The starting design was an antibody Fv that sat across an acidic helix and the adjoining loop and strand of its target, a regulator of ribonuclease activity B domain-containing protein from Betaproteobacteria. All structures here were computer models, and the effects on binding were predicted from them, not measured.

Target sequence: MTRYIDFTFLFAEPDEAEAFADDCAELEYQVDISEYDGDDDRYGWIAIVTLKMEPHSAPMTAAEIAMRGFATRHGGRYAGWA

Starting design: VH: QVQLVQSGAEVKKPGSSVKVSCKASGGSIISHAISWVRQAPGQGLEWMGWIYHLAGITNYAQKFQGRVIITADESSNTAYMELNSLKSEDTAVYYCAKRERLRSSGYTYAQPIPMGIWGQGTMVTVSS VL: DIVLTQTPLSLPVSLGDQASISCRSSQSLLNYFGINYLHWYLQKPGQSPKLLIYKASNRASGVPDRFSGSGSGTDFTLKISRVEAEDLGVYFCSQDLNLESRTFGAGTKLELK

Numbering is sequential along each chain. Binder residues are marked VH or VL, and all others belong to the target.

At the centre were the target's Glu26 and Glu28. Glu26 made a salt bridge with VH Arg101 and a hydrogen bond to the backbone of VH Ala33, while Glu28 paired with VH Arg99 and lay against VH Pro112, VL Tyr37 and VL Leu99. On one side, CDR-H2 covered the target's Leu27 and Phe70. On the other, CDR-H3 ran along the strand, making backbone hydrogen bonds to Val31 and Ile33.

What the VH Q111R mutant did to predicted binding, relative to the starting design, was essentially nothing. The glutamine in CDR-H3 had only grazed Glu28 and Gln30, and the arginine brushed Gln30 without finding an acidic partner for its charge. The backbone hydrogen bond from VH Tyr109 to Val31 disappeared at no evident cost. The starting sequence remained the working design.

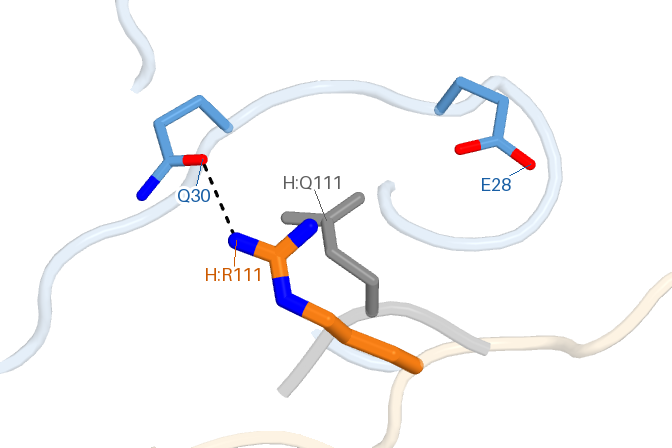
VH Q111R, with the old side chain in gray, the new one in orange, and the target's Glu28 and Gln30 in blue. The close-ups each come from a single predicted structure, whose polar contacts are dashed; a bond that most other predictions lack is treated as absent in the text.

Consider VL L99G, in CDR-L3. Relative to the working design, predicted affinity was neither raised nor lowered. The leucine had rested on Leu27 and Glu28, whereas glycine hardly reached Glu28. Elsewhere, contacts with Asp32 and Lys52 were lost and VH Arg101 gained a salt bridge to Asp23. Either these changes balanced or the leucine contributed little, and the replacement was not kept.

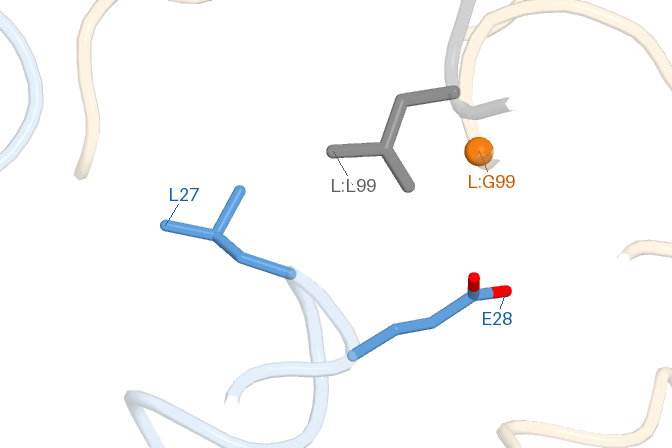
VL L99G beside the target's Leu27 and Glu28.

In the calculations, VH Y109H appeared to be neutral. Histidine kept this CDR-H3 position against Ala21 but gave up the tyrosine's contacts with Asp22 and its backbone bond to Val31. Neighbouring hydrogen bonds to Asp32 and Ile33 went too, which suggested that precise pairing along the strand was dispensable. The working design kept its tyrosine.

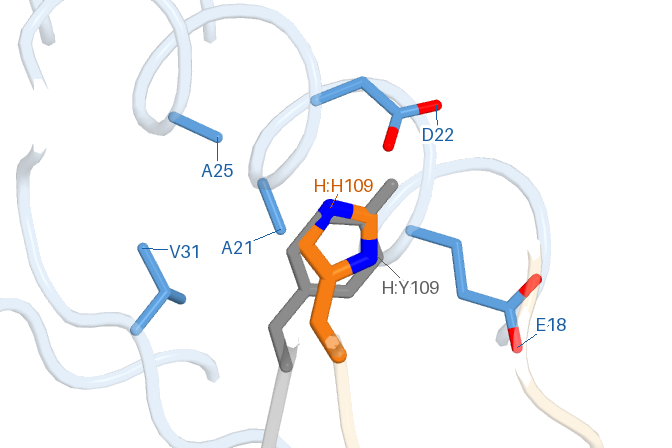
VH Y109H with the target's Ala21, Asp22, Ala25 and Val31.

Owing to VH Y107R + Q111R + P112T, the modelled complex weakened greatly. VH Tyr107 had lain against Ile33 and Trp45, and VH Pro112 against Glu28, but the mutant could not be placed reliably, so its contacts were unknown. Since VH Q111R alone had been harmless, losing the ring or the proline's constraint on CDR-H3 may have mattered, or the combination itself. All three were discarded.

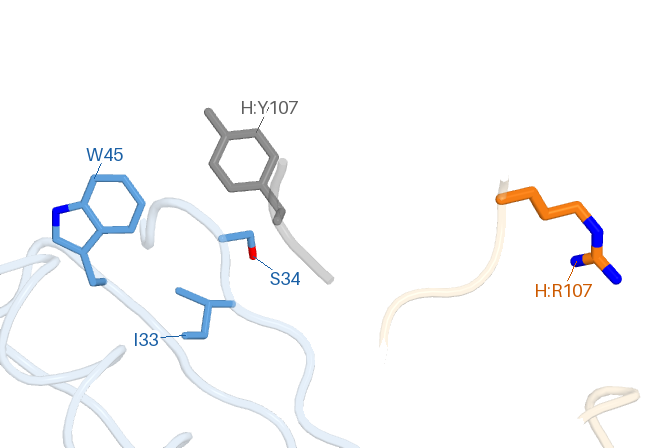
VH Y107R, laid onto the earlier design's pose, near the target's Ile33, Ser34 and Trp45.

The effect of VH Y52R + VH R99L + VL Y32F was to reduce predicted binding sharply. VH Tyr52 had covered Glu26, Leu27 and Phe70 while hydrogen bonding to the Asp23 backbone, VH Arg99 had engaged both central glutamates, and VL Tyr32 had touched Tyr4 and Lys52. No trustworthy arrangement emerged for the mutant, which was dropped. A charge over the hydrophobic patch and a hydrocarbon beside the acids were both plausible liabilities.

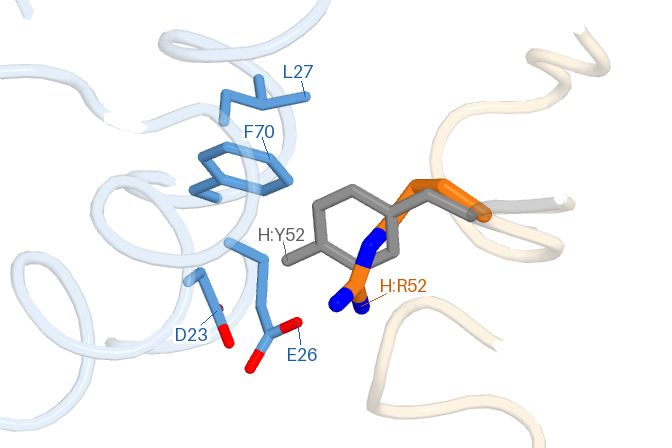
VH Y52R, superposed on the earlier design's pose, with the target's Asp23, Glu26, Leu27 and Phe70.

Take VL Y37K, in CDR-L1. Predicted affinity rose relative to the working design. Where tyrosine had simply leaned on Glu28, lysine formed a salt bridge with it. That carboxylate lay close to VL Asp96, so a positive charge may also have eased their repulsion. VH Gln111 gained a hydrogen bond to the Glu28 backbone, while VL Phe33 lost contact with Thr50. This mutant became the working design.

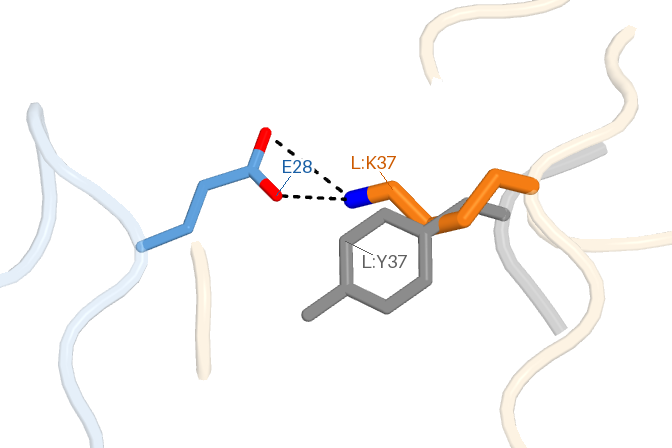
VL Y37K next to the target's Glu28.

As modelled, VH Y107K appeared to leave binding unchanged. Lysine preserved the backbone hydrogen bond to Ile33, and its side chain lay against Ser34 where the ring had lain against Ile33. An aromatic residue therefore seemed optional at this point on the strand, but the replacement offered no advantage and was not adopted.

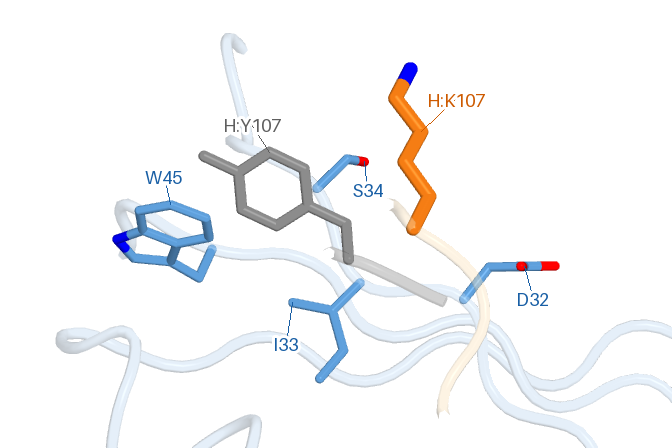
VH Y107K alongside the target's Asp32, Ile33, Ser34 and Trp45.

With VH Q111R + VH G116A + VL I35V, the complex was predicted to weaken. VH Gln111 now had a hydrogen bond to the Glu28 backbone to lose, and arginine only skimmed Glu28 and Gln30. VH Arg99 also lost a salt bridge it had been making to Glu26. Those losses might explain the decline, although the other two positions, without steady target contacts before or after, could have acted through loop shape. The working design stood.

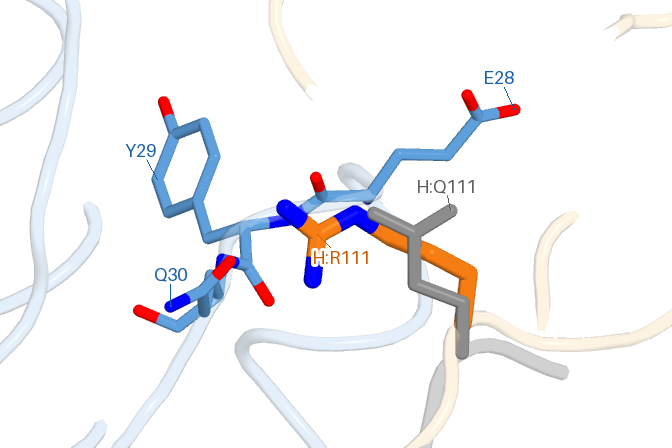
VH Q111R with the target's Glu28, Tyr29 and Gln30.

What VH W50N + R101L + Q111H did to computed binding was reduce it severely. Leucine at VH 101 touched Asp22 and Ala25 but could not replace the arginine's salt bridge to Glu26. Histidine lost the glutamine's hold on Glu28, and asparagine lost the tryptophan's marginal contact with Glu26. Stripping polar partners from both glutamates was a likely cause, though no single replacement could be blamed. None was retained.

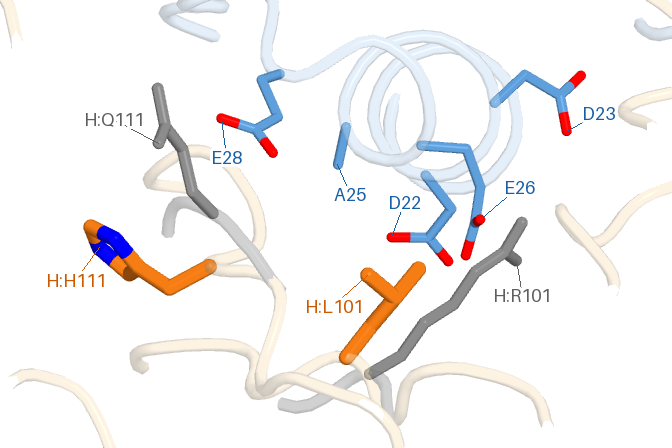
VH R101L + Q111H facing the target's Asp22, Asp23, Ala25, Glu26 and Glu28.

Consider VH R99S, at the base of CDR-H3. Predicted affinity fell below that of the working design. Arginine had formed salt bridges with Glu26 and Glu28 and bonded to the Glu26 backbone, whereas serine offered just a hydrogen bond to Glu26. New contacts from VH Tyr52 to Asp23, VH Ile57 to Leu27 and VH Arg101 to Asp22 apparently did not compensate in this background, and the mutant was set aside.

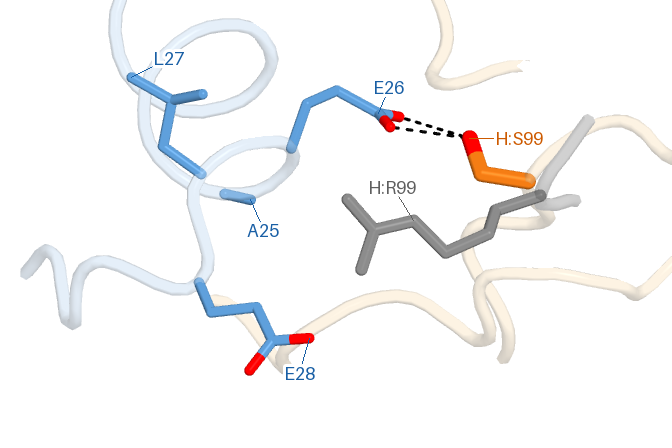
VH R99S beside the target's Ala25, Glu26, Leu27 and Glu28.

By the prediction, VH I57V appeared to make no difference. Shortening this CDR-H2 side chain removed only a glancing contact with Leu27. Elsewhere VH Tyr109 settled against Val31 and VL Arg102 formed a salt bridge with Glu28, without a net benefit. The isoleucine stayed.

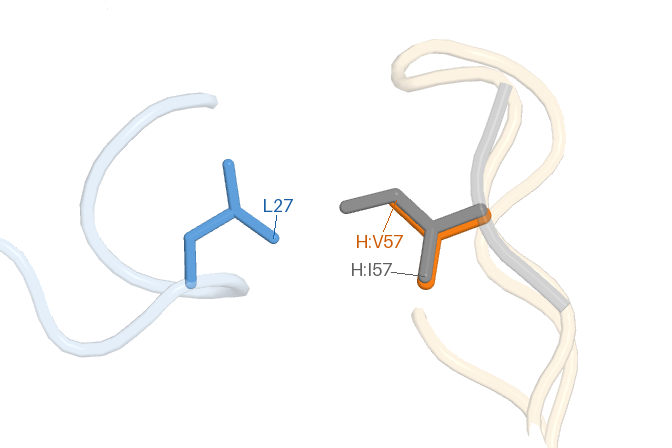
VH I57V near the target's Leu27.

Owing to VH Y52F + VH Y109G + VL F33P, the computed interaction weakened. Phenylalanine at VH 52 still covered Glu26, Leu27 and Phe70 but lacked the hydroxyl that had bonded to the Asp23 backbone. Glycine gave up packing against Ala21 and the backbone bond to Val31, and proline scarcely reached Gln30. VH Gln111 also lost its bond to Glu28. Several small losses probably added up, and the set was not carried forward.

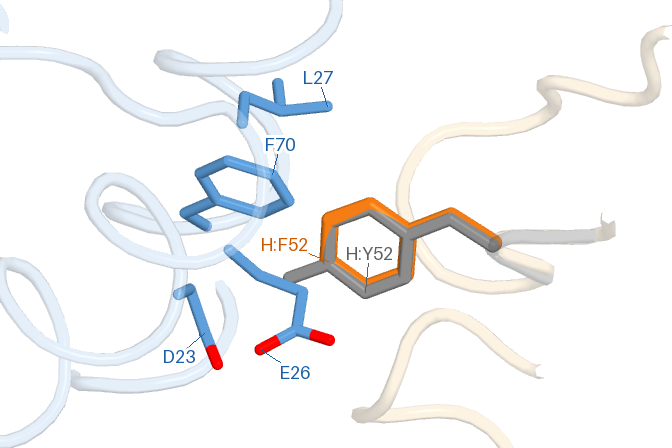
VH Y52F among the target's Asp23, Glu26, Leu27 and Phe70.

The effect of VH A33V + VH R99S + VL L30V on predicted binding was to improve it. Valine at VH 33 kept the backbone hydrogen bond to Glu26, serine again traded the arginine's salt bridges for a hydrogen bond to Glu26, and VL 30 still made no steady target contact. VH His32 and VH Pro112 now pressed against Glu26 and VH Ile57 against Leu27, while the VH Gln111 bond to Glu28 and the VL Tyr32 contact with Lys52 were lost.

Because serine alone had been unfavorable, one or both valines evidently changed the balance. Perhaps a larger residue in CDR-H1 and a smaller one in CDR-H3 let the loops close more snugly around Glu26. All three replacements entered the working design.

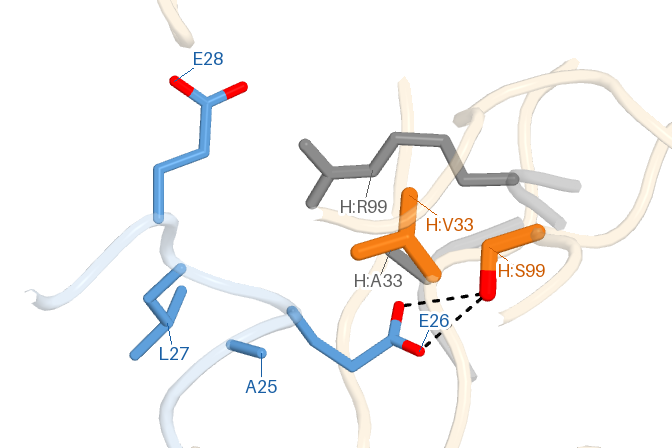
VH R99S + A33V with the target's Ala25, Glu26, Leu27 and Glu28.

In the models, VH L54Y + VH R101N + VL F33N appeared to compromise binding badly. Tyrosine at VH 54 kept the leucine's contacts with Asp23 and Arg73 but lost Phe70. Asparagine at VH 101, short and uncharged, forfeited salt bridges to Asp23 and Glu26, and VL 33 came away from Gln30. Both hydrophobic and charged contacts had suffered, so either could have been responsible. The working design was unchanged.

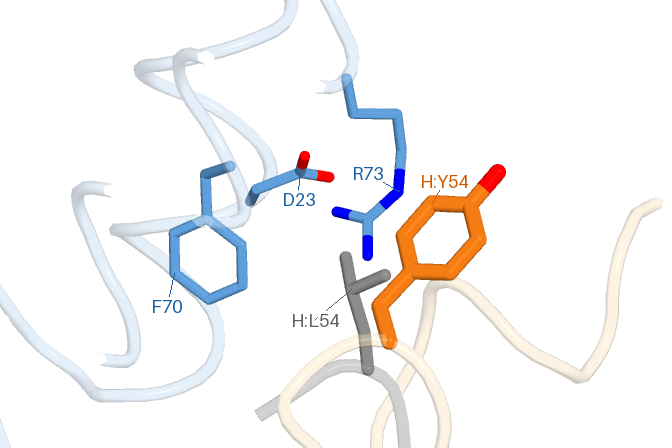
VH L54Y with the target's Asp23, Phe70 and Arg73.

With VH S99L + VH Y107N + VL L99P, the complex was predicted to become much weaker. Leucine at VH 99 set a nonpolar side chain against Glu26 in place of a hydrogen bond, and may have crowded out VH His32 and VH Pro112, which both lost their packing there. Asparagine only brushed the strand where tyrosine had covered Ile33 and Trp45, and proline at VL 99 lost Leu27 and Glu28. Their separate costs were unresolved, and the mutant was discarded.

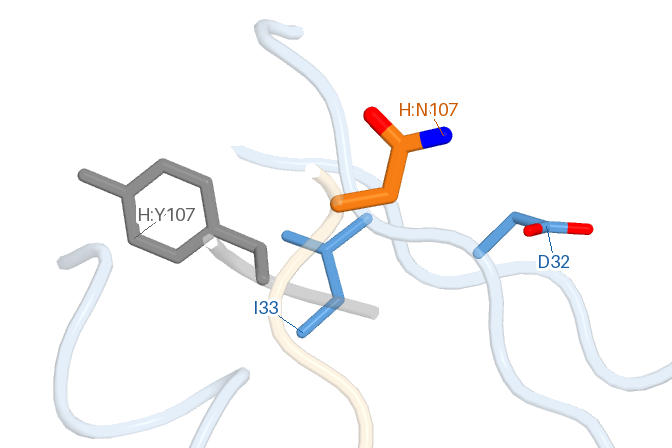
VH Y107N, with the old binder laid onto the new pose, beside the target's Asp32 and Ile33.

Take VH R103K + VH Y109V + VL L97R. Expected affinity was lower than for the working design. Lysine preserved the arginine's salt bridge to Asp22, valine kept Ala21 but lost Ala25, and arginine at VL 97 made no steady contact where leucine had grazed Glu28. These modest changes did not clearly explain the result. The replacements were not kept.

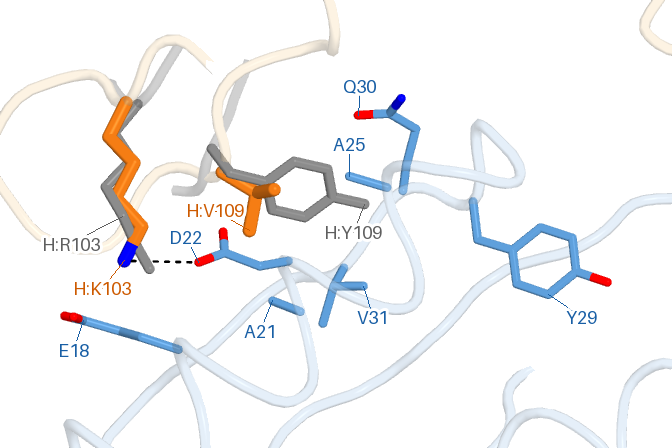
VH Y109V + R103K with the target's Glu18, Ala21, Asp22, Ala25 and Val31.

The best design overall therefore carried VH A33V + VH R99S + VL L30V + VL Y37K. It was predicted to bind far better than the starting Fv, and its interface was modelled with confidence.

Final design: VH: QVQLVQSGAEVKKPGSSVKVSCKASGGSIISHVISWVRQAPGQGLEWMGWIYHLAGITNYAQKFQGRVIITADESSNTAYMELNSLKSEDTAVYYCAKSERLRSSGYTYAQPIPMGIWGQGTMVTVSS VL: DIVLTQTPLSLPVSLGDQASISCRSSQSLVNYFGINKLHWYLQKPGQSPKLLIYKASNRASGVPDRFSGSGSGTDFTLKISRVEAEDLGVYFCSQDLNLESRTFGAGTKLELK

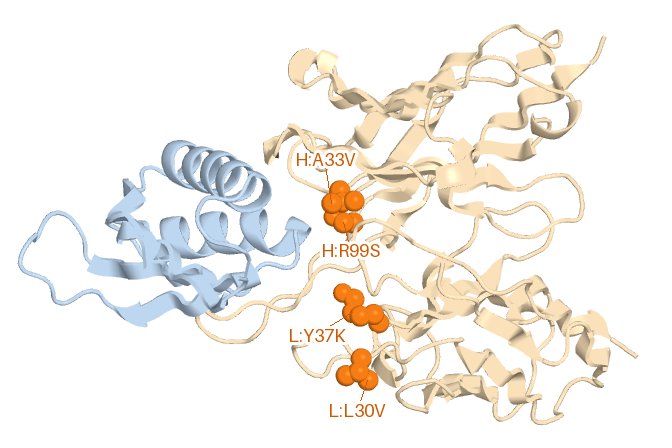
The whole final complex, with the target in pale blue, the binder in pale orange and the side chains that differ from the start as orange spheres.

Taken together, the predictions favored well-placed positive charges on this acidic surface: lysine at VL 37 for Glu28, arginine at VH 101 for Asp23 and Glu26, and a basic residue at VH 103 for Asp22. Around Glu26 they favored a close, hydrogen-bonding enclosure built from the VH 33 backbone, VH His32, VH Pro112 and serine at VH 99, with the serine favored only when it came with the valines at VH 33 and VL 30. Leu27 and Phe70 were best covered by tyrosine at VH 52 and the aliphatic residues beside it, including leucine at VH 54.

VH 57, VH 107, VH 109 and VL 99 each tolerated a single replacement, and extra positive charge without an acidic partner brought no predicted gain. The changes to avoid, on the less certain evidence of combined mutants, were removing the charge at VH 101, putting leucine at VH 99, disturbing the CDR-H2 cover over Phe70, and giving up several peripheral contacts at once.